A binder on the loops of a bacterial TIMP: variants read one at a time

The surface covered here is a run of loops on a tissue inhibitor of metalloproteinase (TIMP) from Bacteroidota. Its center is greasy and aromatic, formed by the target's Phe82, Phe87 and Phe88. Around it lie the acidic Asp90, the polar Thr50 and Thr52, and the pair Ile75 and Thr76. A binder therefore meets three kinds of chemistry in one small area: aromatic, charged and polar.

Target sequence: MKTTITTLILLLTISIKSLACECPEYELKELDNESYEWSDLVVIGNVIKTGTNYQIEVTETLKGKIETEIIYGTITTEDGVFDGSSFFPDNKGEYLFYLKRTMKNEKAFYLYSQCLGTRPLNLESYPIPLRTDKSKPELIAETESWIDELRKRKK

The binder is an 82-residue minibinder made of helices. Helix 1 lies over the phenylalanines and reaches Asp90 through Arg22 and Arg26. Helix 2 covers the threonines and Ile75, and its Gln56 reaches Val81 and Phe82.

Starting design, the first baseline: GPSPEERNFRQFLRAFQYYFERLKRRAKNAKGDKAKELKEEIKEQLEELMELFYKQFPNNKEYQRRAEEMYEQMLAELKKVA

Predicted starting complex, target first:
Amino acid sequence: MKTTITTLILLLTISIKSLACECPEYELKELDNESYEWSDLVVIGNVIKTGTNYQIEVTETLKGKIETEIIYGTITTEDGVFDGSSFFPDNKGEYLFYLKRTMKNEKAFYLYSQCLGTRPLNLESYPIPLRTDKSKPELIAETESWIDELRKRKK
Amino acid sequence: GPSPEERNFRQFLRAFQYYFERLKRRAKNAKGDKAKELKEEIKEQLEELMELFYKQFPNNKEYQRRAEEMYEQMLAELKKVA
Repeated sequence: MKTTITTLILLLTISIKSLACECPEYELKELDNESYEWSDLVVIGNVIKTGTNYQIEVTETLKGKIETEIIYGTITTEDGVFDGSSFFPDNKGEYLFYLKRTMKNEKAFYLYSQCLGTRPLNLESYPIPLRTDKSKPELIAETESWIDELRKRKK
Repeated sequence: GPSPEERNFRQFLRAFQYYFERLKRRAKNAKGDKAKELKEEIKEQLEELMELFYKQFPNNKEYQRRAEEMYEQMLAELKKVA
């Protein structure tokens, strides 16, 4: 009976794994690299409509290409399924978006994962929106540096 | 462990609650007519999320009951926001 502590730890670990729908914690550089590789489209864009049917006025394309200046967000996959990892912006303004394309009735929509690096660029107005090892000033500075790096890649 | 459907349901509720808390904070920080406009916008977004919920879980009455209970609590909380 006195192996109980080890058993409780394992049960707690199993319970934590059952709740591990939470985002993994990444170093910021790893997060941005994973986000970049995952994405079909990486943009700096101005959110002009918030909510589940958000709209982004693209100001700069850092990966991929767009057919229109305004692109349409979604929180569902092509089959209309909300998987819980999707998210939407709750404020207007400029963001760094890491987007995956999803086609719905031959129209392109874009979604992002709340577990990846999509974030507002005016970070002073928000709590830190990422699971990251960085302070807010560090996040701001490293975001600027990362965007400059992406610009060089795009050329 | 939980079934894939149950995992999707739990994820949906967690995301729904998270979205509501962020939207509620935005409405609490606004004043007068702006707060009123935001509350109506939030209400519409909650309705859209419930429609997506029903589409995703059309035949699970227990999940529907639990989601509807949470939705009604959110509406009541939103009404209290000045």

Every structure and every verdict on binding below is computed; nothing has been measured. Each variant is compared with the baseline, meaning the best design so far.

The first variant combines two helix 2 substitutions, E48W and L49V. The predicted call is that the pair reduces binding, so the baseline stands. In the baseline, Glu48 hydrogen-bonds to the target's Thr52 and Leu49 packs against the same residue. The variant's predicted pose is too uncertain to show what replaces these contacts. A likely reason is that tryptophan is bulky and cannot replace glutamate's charge, but the two substitutions are not separated.

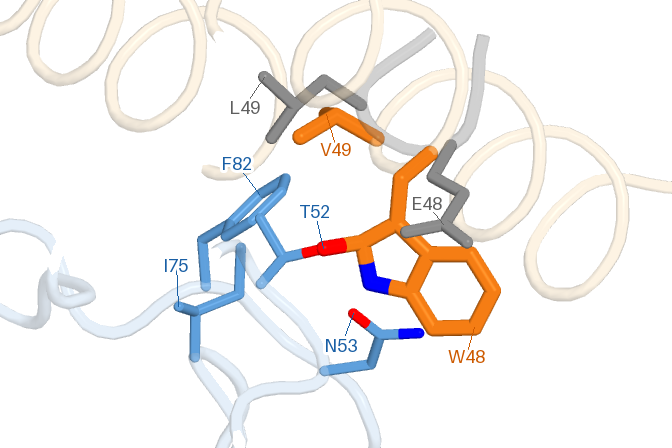
Close-up of E48W and L49V near the target's Thr52, Asn53, Ile75 and Phe82, with the old side chains gray, the new ones orange and the target's residues blue. Each close-up shows one of several predicted models, with close polar atoms joined by dashes; the text follows the consensus of the predictions, so the two can differ.

Next comes L52D, also on helix 2. In simulations of the complex with the target, this variant is predicted to bind less favorably than the baseline, which is kept. Leu52 normally packs on the target's Ile75 and Thr76; with aspartate there, no reliable pose emerges. The probable problem is a charged side chain placed against an apolar isoleucine.

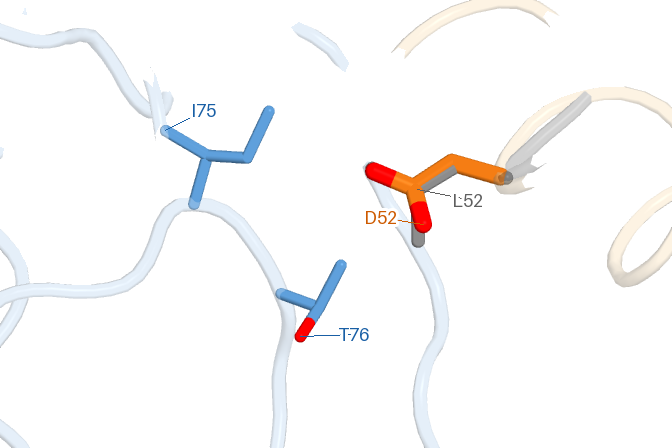
Close-up of L52D, laid onto the baseline's pose, beside the target's Ile75 and Thr76.

The next variant pairs R26T on helix 1 with E48D on helix 2. Annotation: probably a neutral change, and the baseline is unchanged. Arg26 hydrogen-bonds to the backbone of Asp90, while Thr26 only grazes Asp90 and Asn91. Asp48 likewise makes only slight contact with Thr52 and Asn53, where Glu48 had a hydrogen bond. Both new side chains are shorter, which plausibly explains the weaker contacts. Elsewhere, the binder's Leu23 now packs on Asp90 and its Leu52 on Phe82, which may offset the losses.

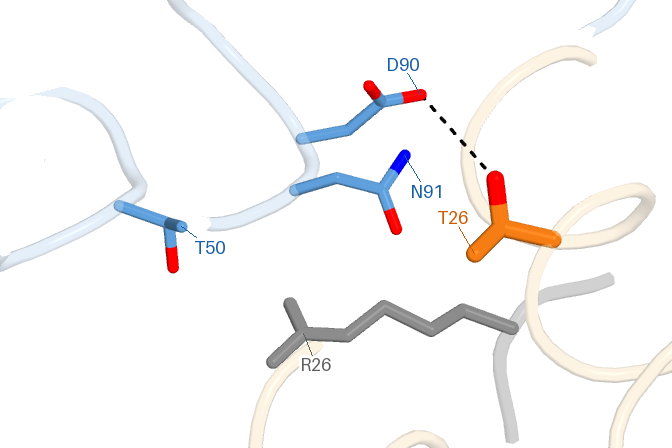
Close-up of R26T near the target's Thr50, Asp90 and Asn91.

Y18F removes a single hydroxyl from helix 1. The predicted call is that it does nothing to binding, and the baseline carries on. Tyr18 packs on the target's Phe87. The variant's pose is not dependable enough to confirm that Phe18 does the same, but the substitution keeps the aromatic ring, which may be why little changes.

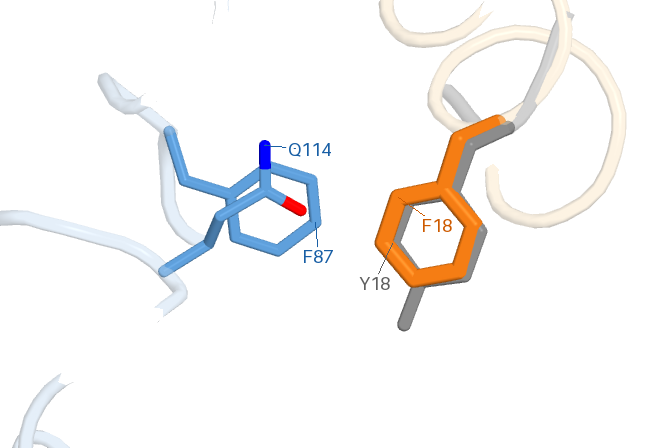
Close-up of Y18F, laid onto the baseline's pose, with the target's Phe87 and Gln114.

Q45D and Q56R are made together on helix 2. In the modelled complex, this variant is predicted to bind less favorably than the baseline, so neither substitution is kept. Gln45 lightly touches Thr50, Gly51 and Phe88. Gln56 does more, packing on Val81 and Phe82 and hydrogen-bonding to the backbone of Phe82. The variant gives no trustworthy view of either new side chain. Each substitution puts a charge where a neutral amide sat, a plausible cost near phenylalanines, though the pair cannot say which one matters.

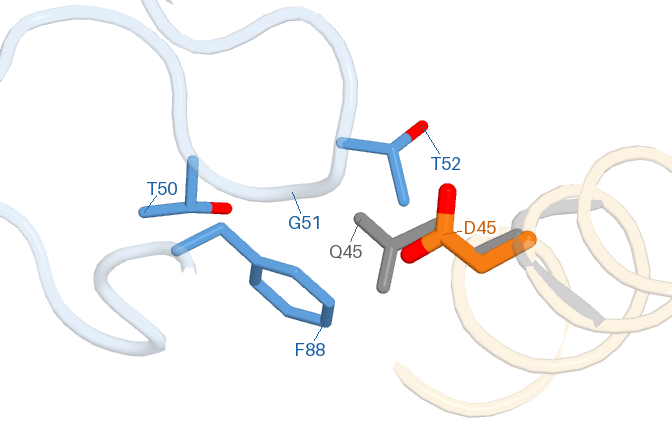
Close-up of Q45D, laid onto the baseline's pose, near the target's Thr50, Gly51, Thr52 and Phe88.

Q56L tests position 56 alone. Annotation: probably a neutral change, with the baseline retained. Leucine cannot make the side-chain hydrogen bond that Gln56 makes to the backbone of Phe82, but it is apolar and could suit Val81 and Phe82. That may balance the loss, although the predicted pose is too unsure to show it.

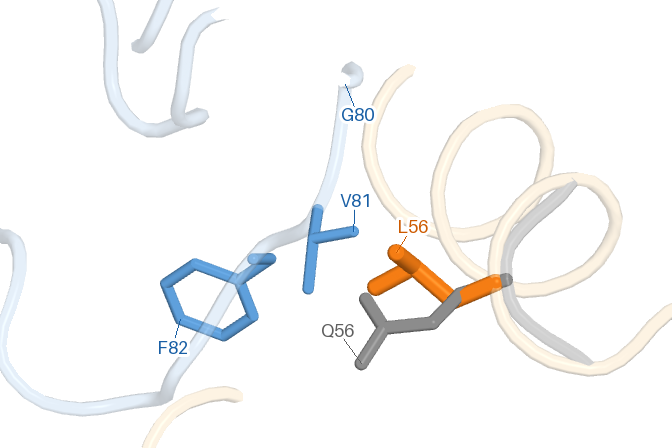
Close-up of Q56L, laid onto the baseline's pose, near the target's Gly80, Val81 and Phe82.

Q11M falls near the start of helix 1. The predicted call is no effect on binding, and the baseline stays. Gln11 packs on the target's Cys21; Met11 packs on Glu22 and Gly84 instead. The binder also shifts, and its Ala15 loses contact with Phe82. One set of modest contacts seems to be exchanged for another.

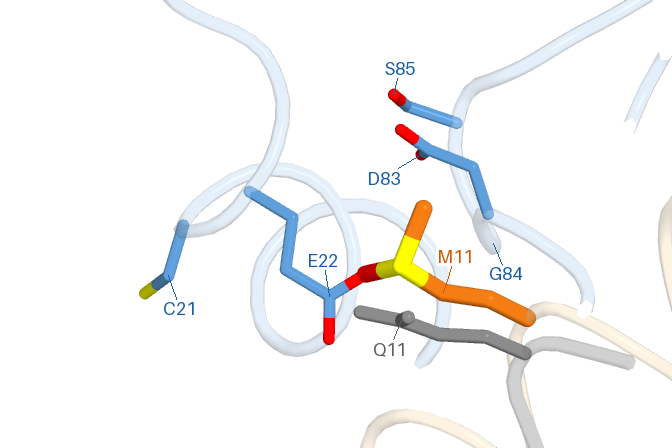
Close-up of Q11M among the target's Cys21, Glu22, Asp83, Gly84 and Ser85.

F12E changes the helix 1 residue that packs on the target's Phe82. In simulations of the complex, the variant is predicted to bind less favorably than the baseline and is set aside. No reliable pose shows where Glu12 goes. The likely fault is that a charged side chain takes the place of an apolar ring facing another apolar ring.

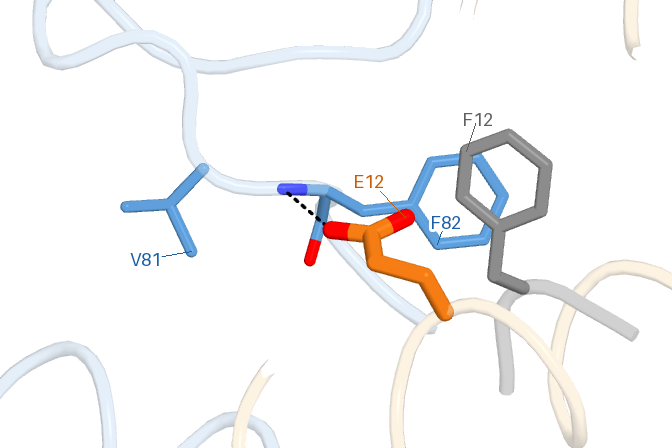
Close-up of F12E beside the target's Val81 and Phe82.

A76E is on helix 3. Annotation: probably a neutral change, so the baseline holds. Neither Ala76 nor Glu76 has a lasting contact with the target. A position away from the interface would be expected to have little direct influence on binding.

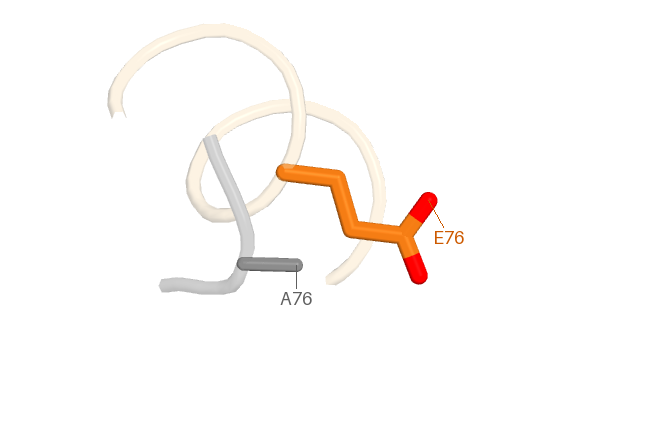
Close-up of A76E on helix 3, where no target residue is close enough to be drawn.

R26K returns to position 26, this time alone. The predicted call is that it does nothing to binding, and Arg26 remains in the baseline. Lys26 keeps the hydrogen bond to the backbone of Asp90, adds one to Asn91 and packs on Asn91, while the binder's Leu23 gains packing on Asp90. The positive charge is preserved, which fits the similar ranking; the contacts do not explain why the additions bring no predicted gain.

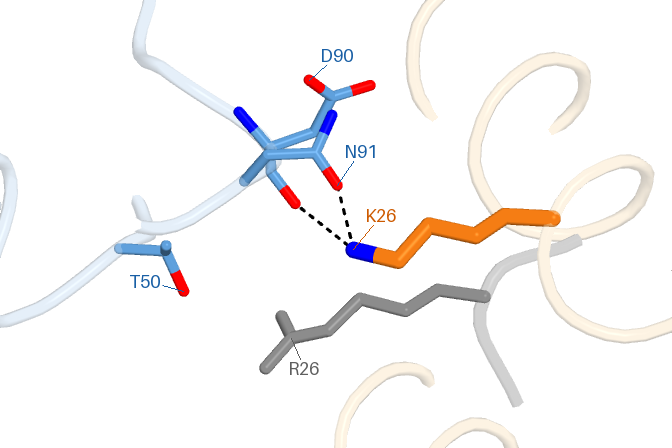
Close-up of R26K near the target's Thr50, Asp90 and Asn91.

L23H is also on helix 1. In the modelled complex, this variant is predicted to bind more favorably than the baseline, and it becomes the new one. Leu23 only brushes the target's Asp90, whereas His23 packs on it and hydrogen-bonds to it. A polar side chain is a reasonable partner for an acid. The binder also shifts: Asn8 gains a hydrogen bond to the backbone of Phe82 and Gln45 packs on Phe88, while Tyr18 loses Phe87.

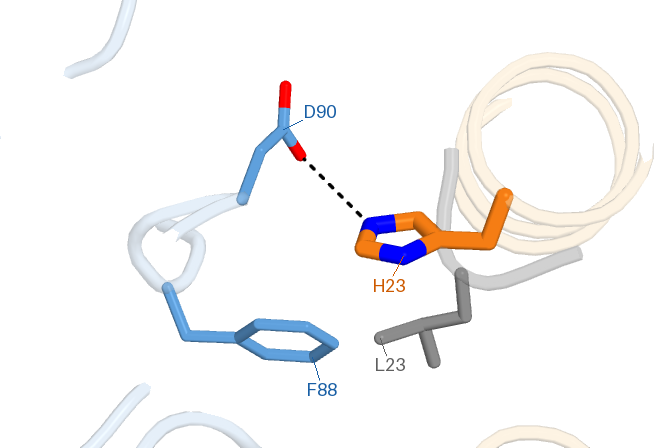
Close-up of L23H near the target's Phe88 and Asp90.

E41N, on helix 2, is built on the His23 baseline. Annotation: probably a worse binder, so Glu41 stays. Glu41 hydrogen-bonds to the target's Thr50. Asparagine can also hydrogen-bond, but it is shorter and uncharged, and may not reach as well. The variant's uncertain pose leaves this open.

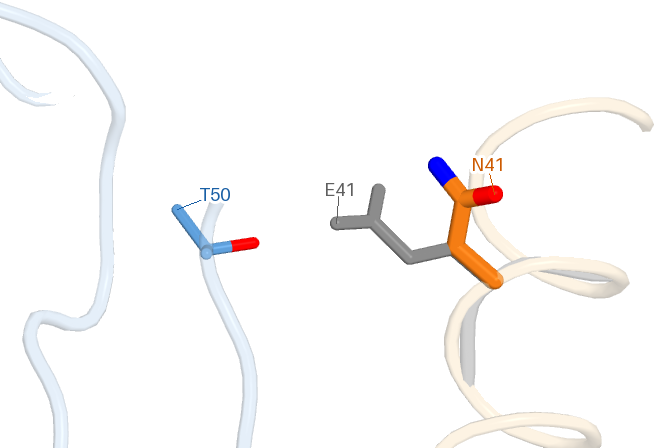
Close-up of E41N, laid onto the baseline's pose, beside the target's Thr50.

Q45N shortens a helix 2 side chain by one methylene and keeps its amide. The predicted call is that it enhances binding by a large margin, so Asn45 joins His23 in the baseline. Yet both Gln45 and Asn45 pack on the target's Phe88. The shorter side chain may simply fit better, but the listed contacts do not account for so large a difference.

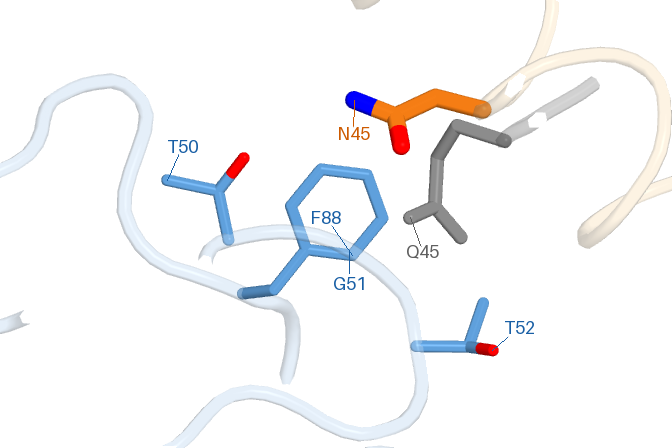
Close-up of Q45N near the target's Thr50, Gly51, Thr52 and Phe88.

R14M and H23M are made together on helix 1. In simulations of the complex, this variant is predicted to bind more favorably than the baseline, and it replaces it. Arg14 barely meets the target's Leu19, and Met14 has no steady contact. Met23 still packs on Asp90 but gives up histidine's hydrogen bond. Meanwhile Arg26 packs on Asn91, and Asn45 gains a hydrogen bond to Thr50. These gains may outweigh the loss, but the pair does not reveal which substitution helps.

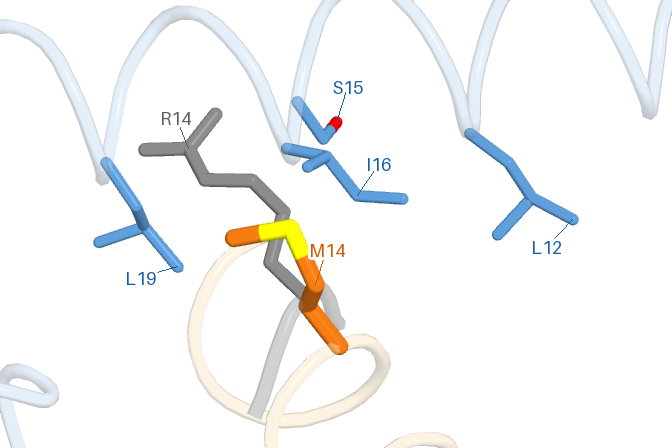
Close-up of R14M near the target's Leu12, Ser15, Ile16 and Leu19.

Y19L alters a helix 1 residue that packs on the target's Phe87 and Phe88. Annotation: probably a much worse binder, and Tyr19 is kept. Leu19 still packs on both and also on Phe82, so a count of neighbors would mislead. The binder shifts: Tyr18 and Arg22 gain contacts, but Met23 leaves Asp90, Asn45 loses its hydrogen bond to Thr50 and Glu48 loses a salt bridge with Lys49. Losing the aromatic ring is the likely root of the trouble.

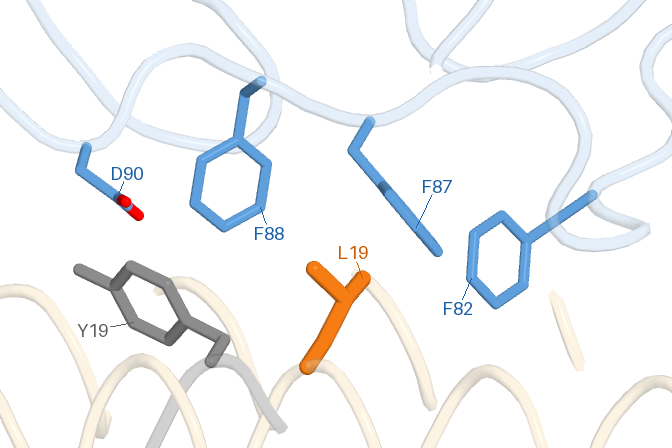
Close-up of Y19L among the target's Phe82, Phe87, Phe88 and Asp90.

F12V revisits position 12 with a smaller apolar side chain. The predicted call is no effect on binding, and Phe12 remains. Val12 still packs on the target's Phe82, and the binder's Phe16 and Leu52 now pack there too. These neighbors may make up for the smaller side chain.

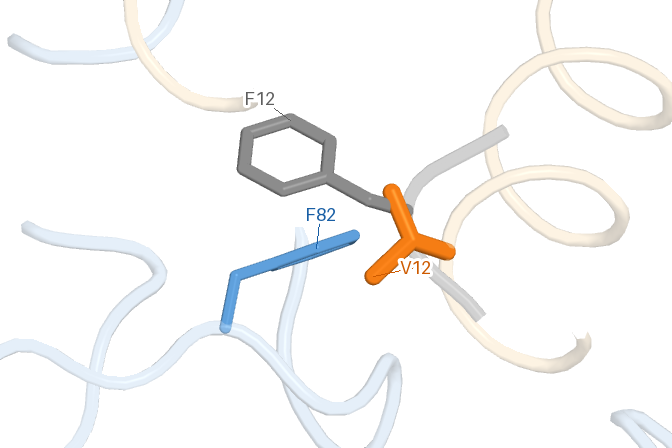
Close-up of F12V beside the target's Phe82.

Y18G strips position 18 of its side chain. In the modelled complex, this variant is predicted to bind as favorably as the baseline, which does not change. By this stage Tyr18 has no steady contact with the target, so there is little to lose directly. Elsewhere, Leu52 gains packing on Thr52 while Gln56 loses its packing on Phe82.

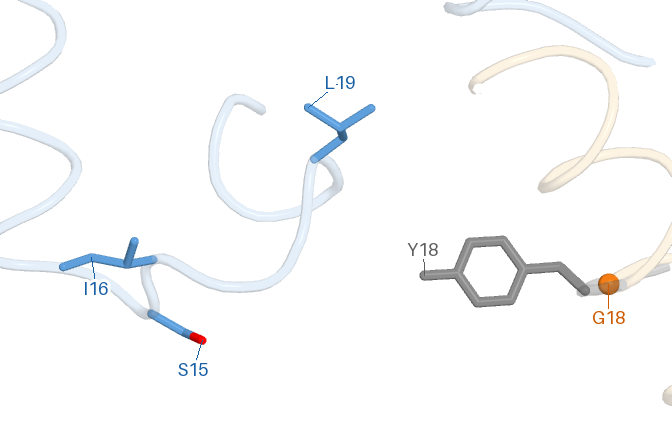
Close-up of Y18G near the target's Ser15, Ile16 and Leu19.

The best predicted design is therefore the one carrying R14M, L23M and Q45N relative to the start, and it is predicted to bind far better than the starting design.

Final design: GPSPEERNFRQFLMAFQYYFERMKRRAKNAKGDKAKELKEEIKENLEELMELFYKQFPNNKEYQRRAEEMYEQMLAELKKVA

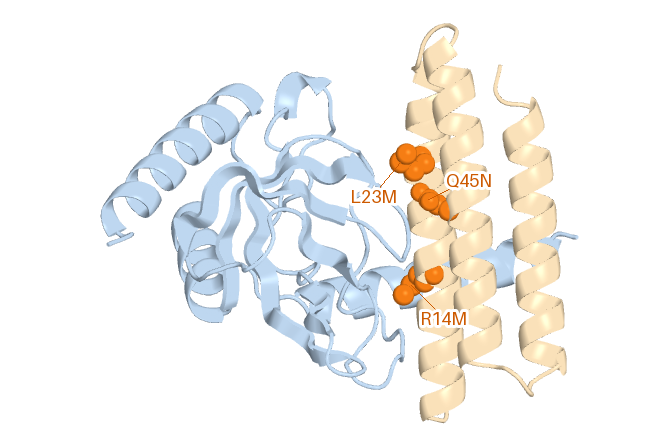
The whole final complex, with the target pale blue, the binder pale orange and the side chains that differ from the start shown as orange spheres.

What does this target want from a binder? Over its phenylalanines, the predictions favor an apolar side chain at position 12, where valine serves about as well as phenylalanine but glutamate does not. They favor an aromatic one at 19, where leucine is predicted to be much worse despite touching the same rings. Position 52 should stay apolar against Ile75 and Thr76. Position 56 accepts glutamine or leucine; arginine there is doubtful, having been tried only alongside Q45D.

Along the polar edge, the predictions favor glutamate at 41, facing Thr50, and asparagine at 45, a short amide beside Thr50 and Phe88. Glu48 bridges to Lys49 and hydrogen-bonds to Thr52 in the final model, but its own importance is unproven, since it changed only in pairs. Near Asp90, position 23 gains from histidine over leucine; methionine looks better still, though only in company with R14M. Arg26 can become lysine at no predicted cost, and even threonine is tolerated alongside E48D.

Positions 11, 18 and 76 tolerate the changes tried and look like poor places to seek large gains. Above all, the predictions advise against putting acidic side chains where the binder meets the target's apolar patches, and against judging a substitution by its number of contacts alone.